The target is a DNA alkylation repair protein from Actinomycetes.

Target sequence: MKKSPHAEELRLAWSADPDPVVASAGWALTTERVAKKPDGLDLAGLLDVIEAEMKDAPDRLQWAMNHCLAQIGIAHAEHRARAIDIGERLEVLKDYPTSPGCTSPFAPIWITEMVRRQGN

Starting minibinder sequence: DFEEFTKKMVEKGFFFTKKEVRELVKKSFKKRGIDDPKLEEEVFEEISEKILPTEETYYLFKN

This is the structural model for those sequences.
């Protein structure tokens, strides 16, 4: 699962930290785990937290939560419809400027585009 | 280019730097009372591998 139990322990502890910079690091580790080692993760529970908290999160934490939302929708088809719905309702990063050839970090667009690029 | 994009995203707070990761791990070990510099370095390297931006990150938003 992981090279050291301390990294997972820090992921959990940092995600719960009231300092948004520390919390954003916990969410960044969670996003990596969503992609690489999802066994044992409560993906529905992660979506519950994102749905409840992301809209009002400080910018850095909000970015990290949005990345996790997109990764759940990209990597886990069973949660994709819900991940897109959350992104559409919260509108986090909806207006982020996107260069030609790049994807938007707006989760409904990000998820849909990455799924399309994967051949489905 | 990749370096310029990375600097911009770090400036916005969207990317972590190696320095930030090291400080987070250092503070966490201190808070937990763990005085093991070799283990601290191993954990720092593992976390850095997982969350620092890569060229793949750049191509997601450059594309």

All structures and binding effects here come from computation rather than measurement.

## Candidate 1

Mutating the binder from I to R at position 51 and F to M at position 61 is predicted to diminish binding, so the starting design remains the baseline. In helix 3, R51 gives up target A28 and forms a salt bridge with target E32. In helix 4, M61 keeps target W110 and adds P105 and a backbone hydrogen bond with T103. These gains may not repay the loss of branched and aromatic hydrophobic side chains.

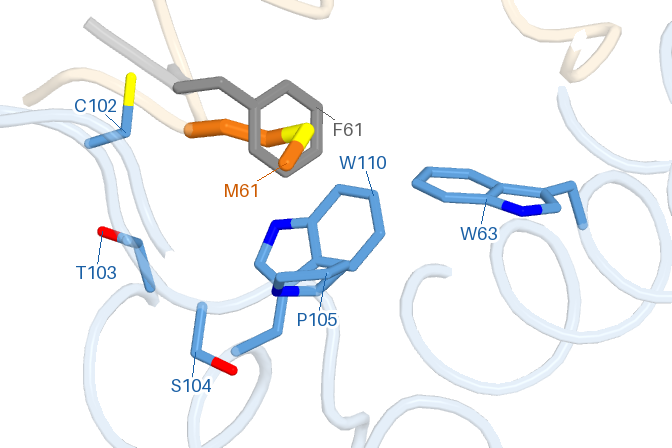
F to M at position 61, with the old side chain gray, the new one orange and target residues, including T103, P105 and W110, blue. Each close-up shows one of several predicted models, with close polar atoms joined by dashes; the text counts only contacts that most of the models share.

## Candidate 2

K to S at position 50 is predicted to diminish binding and is discarded. The helix 3 lysine lies against target L29 and E32, whereas serine reaches only E32. Both length and positive charge probably matter beside this acidic residue.

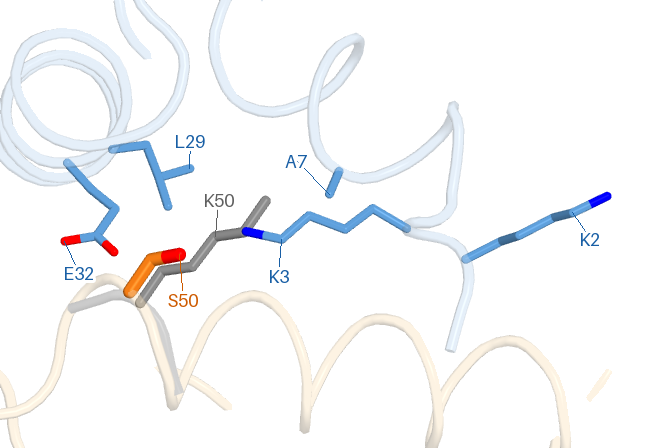
K to S at position 50, beside target L29 and E32.

## Candidate 3

Together, I to F at position 47 and F to W at position 61 diminish predicted binding, and the baseline stands. In helix 3, F47 meets the same target residues as isoleucine: A7, L10, W14 and L29. Binder W61 spreads beyond target W110 to T103, S104 and P105. Neighboring helix 3 contacts with target H6 and A7 disappear, suggesting that added bulk disturbs the fit.

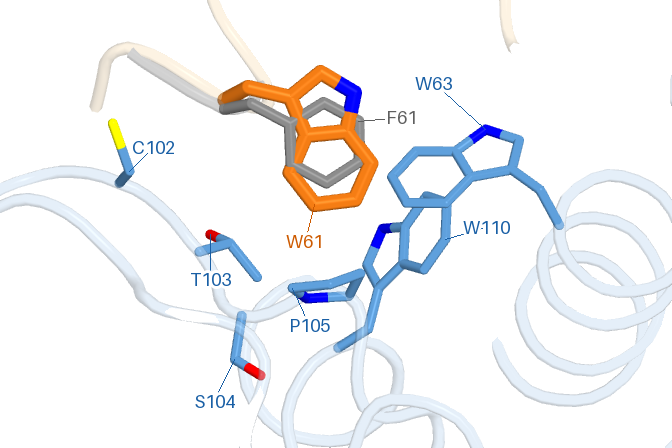
F to W at position 61, near target T103, S104, P105 and W110.

## Candidate 4

D to S at position 1 leaves predicted binding essentially unchanged and is not adopted. Neither residue at the binder's N-terminus makes lasting contact with the target.

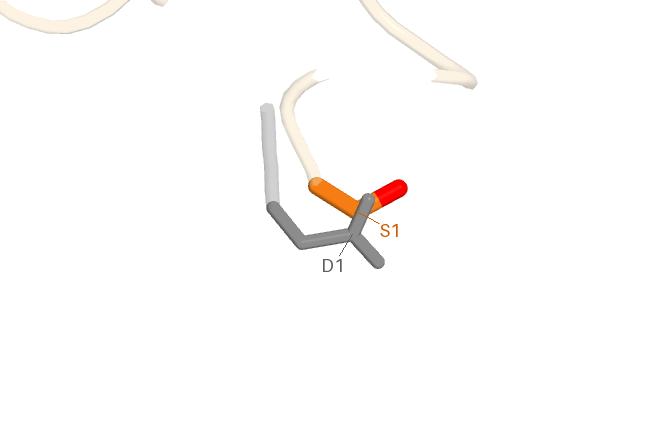
D to S at position 1, with no target residue close enough to draw.

## Candidate 5

Pairing L to M at position 24 with I to V at position 51 is expected to diminish binding, so neither is kept. In helix 2, M24 retains target W14 and V22 and adds A25, while binder V51 still meets target A28 and L29. The contacts do not explain the decline.

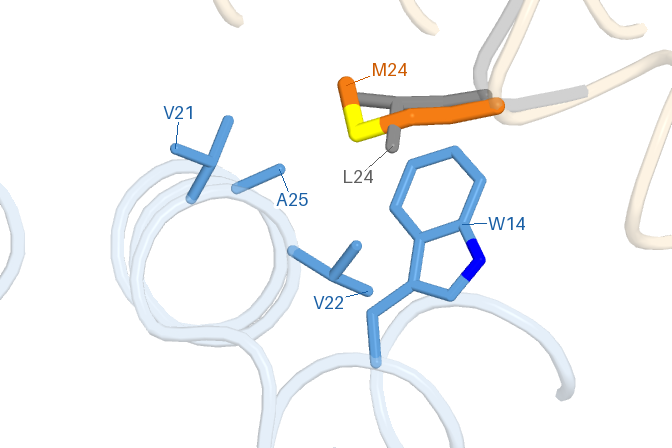
L to M at position 24, beside target W14, V22 and A25.

## Candidate 6

F to V at position 14 is predicted to boost binding and enters the baseline. In the loop after helix 1, phenylalanine rests against target W63 and Y96 and hydrogen-bonds to W63 through its backbone. Valine keeps only the W63 packing, while binder N63 gains contact with target C102. Why the smaller residue is favored is unclear.

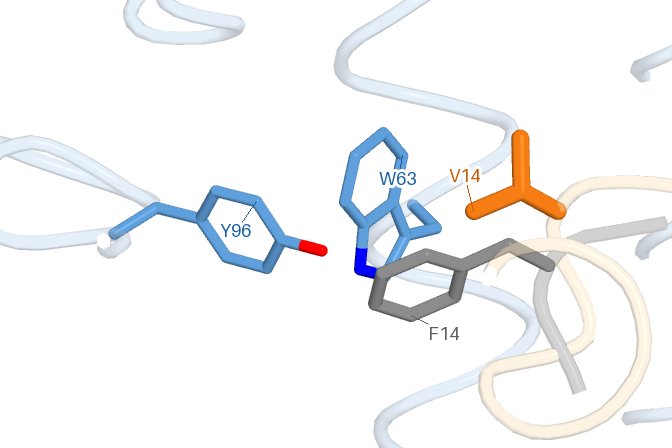
F to V at position 14, with target W63 and Y96.

## Candidate 7

G to A at position 13 and L to Q at position 60 jointly boost predicted binding, and both carry forward. Loop residue A13 preserves the backbone hydrogen bond to target R60. In helix 4, leucine only grazes target M114 and R117, but glutamine packs against W110 and M114, hydrogen-bonds to W110 and bonds to R117 through its backbone. Binder F2 also gains target C102, and binder F5 gains target Y96 and T98. An amide may suit this partly polar site, and alanine may steady the loop, but their contributions cannot be separated.

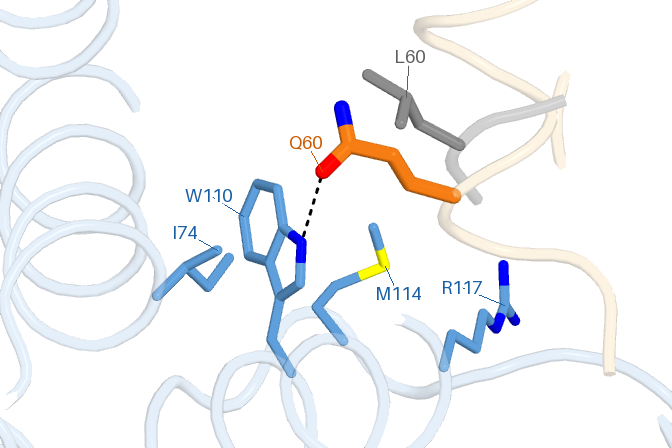
L to Q at position 60, near target W110, M114 and R117.

## Candidate 8

L to M at position 24 with F to M at position 61 is predicted to diminish binding sharply, leaving the baseline in place. Binder M24 again adds target A25. Binder M61 shifts to target W63, abandoning P105, W110 and the backbone bond with T103, and binder F2 and F5 lose their new contacts. The phenyl ring may help seat helix 4, although its effect is not isolated.

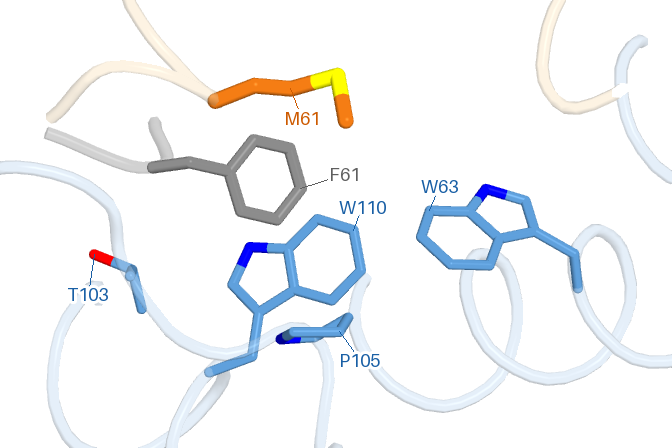
F to M at position 61, among target W63, T103, P105 and W110.

## Candidate 9

Combining A to G at position 13 with K to R at position 26 greatly diminishes modelled binding, and both are dropped. Binder G13 still bonds to target R60, and helix 2 position 26 engages the target consistently with neither side chain. Binder F2 and F5 lose their contacts with target C102, Y96 and T98, possibly because glycine loosens the loop following their helix.

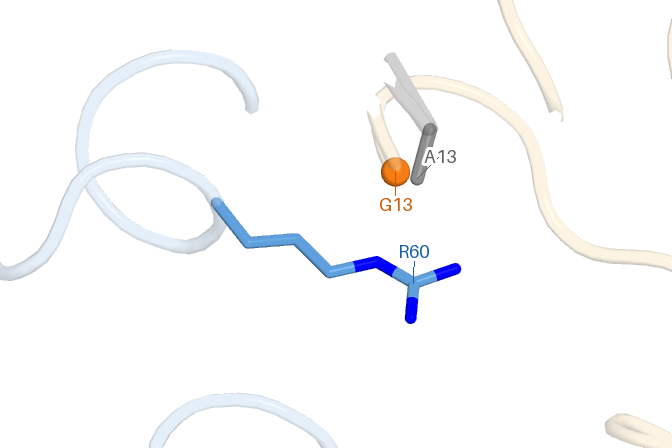
A to G at position 13, next to target R60.

## Candidate 10

N to Q at position 63 is predicted to diminish binding substantially and is set aside. At the binder's C-terminus, glutamine keeps the backbone bond with target G101 but loses asparagine's hydrogen bonds to target T103 and the C102 backbone. Binder F2 and F5 also lose packing. The extra methylene probably carries the amide past its partners.

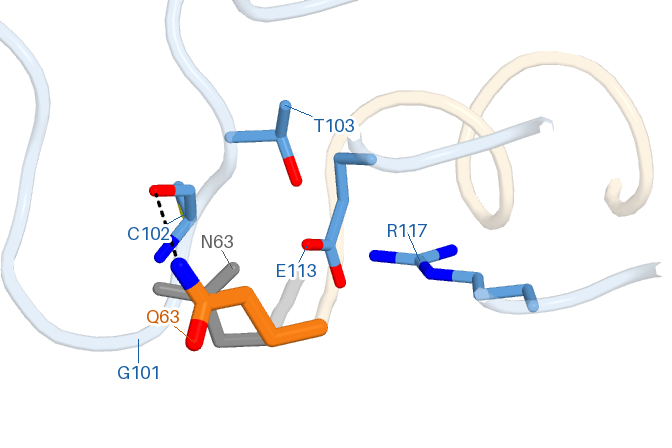
N to Q at position 63, with target G101, C102 and T103.

## Candidate 11

On the present baseline, K to S at position 50 strongly diminishes predicted binding and is not retained. Serine again loses target L29 and removes a positive charge beside E32. This time binder F2 and F5 contacts also disappear, which may account for the larger penalty.

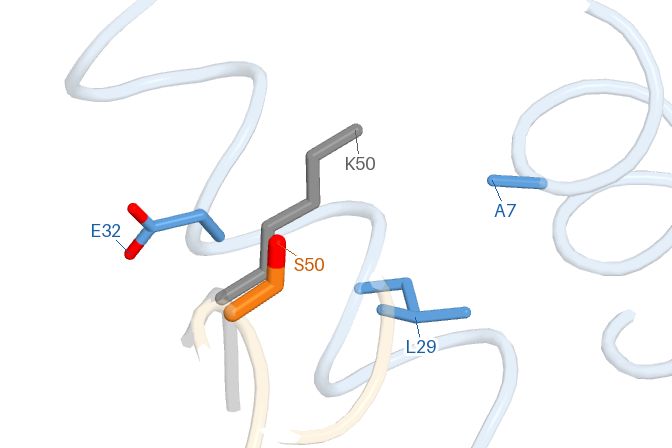
K to S at position 50, near target A7, L29 and E32.

## Candidate 12

A to W at position 13 plus V to T at position 43 is expected to diminish binding, so the baseline holds. Binder W13 keeps the backbone bond to target R60, but its ring adds no packing. In helix 3, T43 exchanges target H6 for packing and a hydrogen bond with S4. The contacts do not reveal which mutation is responsible.

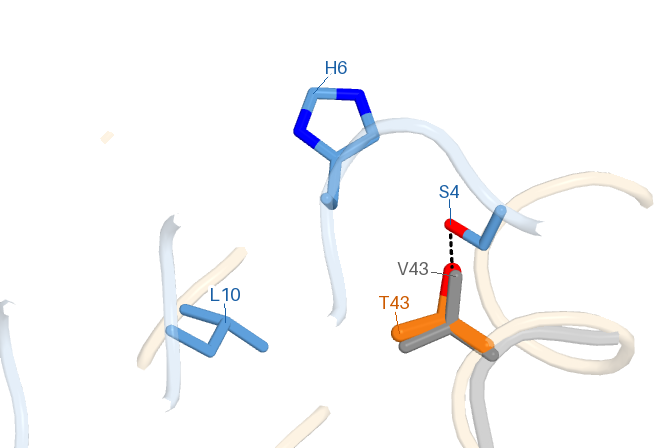
V to T at position 43, beside target S4, H6 and L10.

## Candidate 13

F to W at position 15 and L to E at position 39 together diminish computed binding steeply, and neither is adopted. Loop residue W15 loses the backbone bond to target R60 and only brushes it. In helix 3, E39 keeps target H6 and adds a hydrogen bond to S4. Binder Q60 also loses target W110 and M114, suggesting a disturbance that extends beyond the mutated sites.

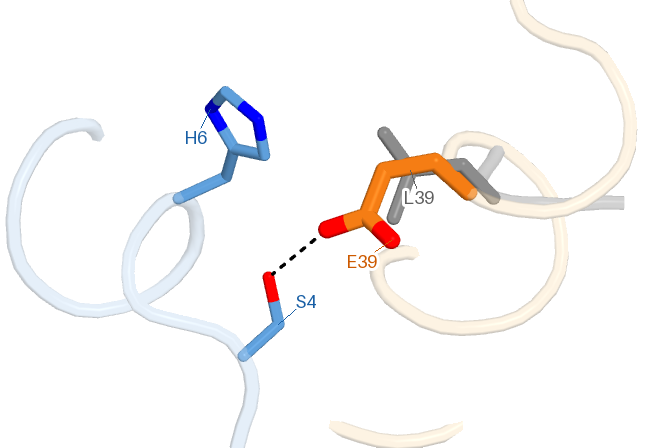
L to E at position 39, with target S4 and H6.

## Candidate 14

V to F at position 14 with S to A at position 28 is predicted to boost binding, and both join the baseline. Binder F14 recovers target Y96 and the backbone bond to W63. In helix 2, A28 gives up serine's hydrogen bond to target W14 and only skims L10 and W14. Binder M9, F15 and F29 gain target P105, W63 and P5, respectively. Since valine was favored earlier, the gain may reflect A28 or the changed sequence background.

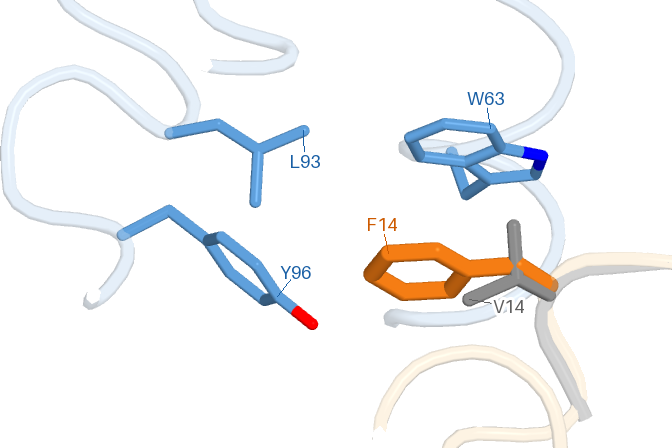
V to F at position 14, near target W63, L93 and Y96.

## Candidate 15

L to I at position 24 and Q to L at position 60 are jointly predicted to diminish binding greatly and are discarded. Binder I24 keeps target W14 but loses V22. Binder L60 moves to target T103, leaving W110, M114 and R117. Leucine's side chain cannot reproduce glutamine's hydrogen bond, which plausibly contributes.

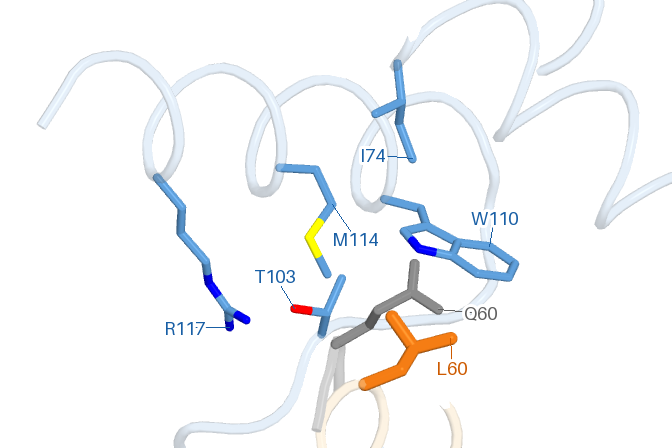
Q to L at position 60, among target T103, W110, M114 and R117.

## Candidate 16

M to V at position 9 with F to Y at position 14 sharply diminishes predicted binding, and the baseline is retained. In helix 1, V9 keeps target P105 and adds Y96. Binder Y14 leaves target W63 and Y96 to hydrogen-bond with H67, while binder A13 loses target R60. The added hydroxyl, the shorter residue 9 or both may reposition the binder.

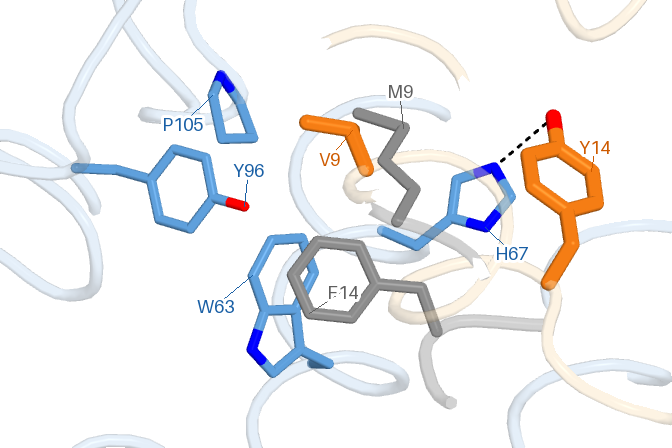
F to Y at position 14 and M to V at position 9, with the old binder laid onto the new pose beside target W63, H67, Y96 and P105.

## Final design

Candidate 14 is the best overall, with predicted binding far above the starting design's. It carries G to A at position 13, S to A at position 28 and L to Q at position 60.

Final sequence: DFEEFTKKMVEKAFFFTKKEVRELVKKAFKKRGIDDPKLEEEVFEEISEKILPTEETYYQFKN

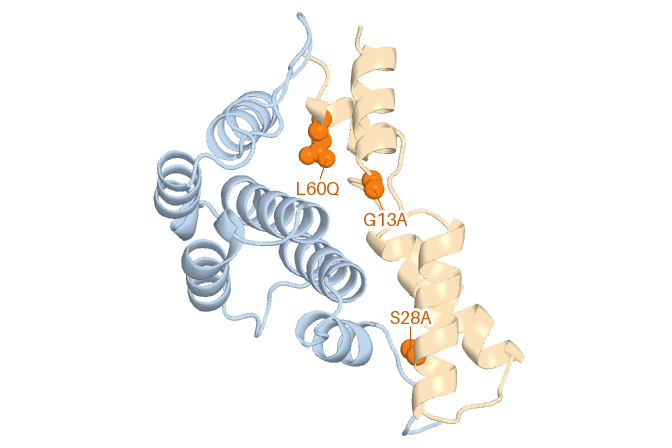
The final complex, with the target pale blue, the binder pale orange and side chains that differ from the start as orange spheres.

The predictions favor a binder loop of A13, F14, F15 and F16 that combines backbone hydrogen bonds and packing around target R60 and W63, with acidic binder E20 pairing with R60. Aliphatic binder L24, I47 and I51 cover the hydrophobic surface around target W14 and L29, and the long, positive binder K50 complements target E32. Near target W110, the favored binder residues are a hydrogen-bonding Q60 and an aromatic F61. The short amide of binder N63 and the rings of F2 and F5 engage the target loop spanning Y96 to T103.

The predictions most directly disfavor serine at binder position 50 and glutamine at 63. Paired mutations also caution against replacing binder L24, I51 or F61, or enlarging the residues at 13 to 15. Added contacts alone do not ensure better predicted binding, particularly when established ones are lost elsewhere.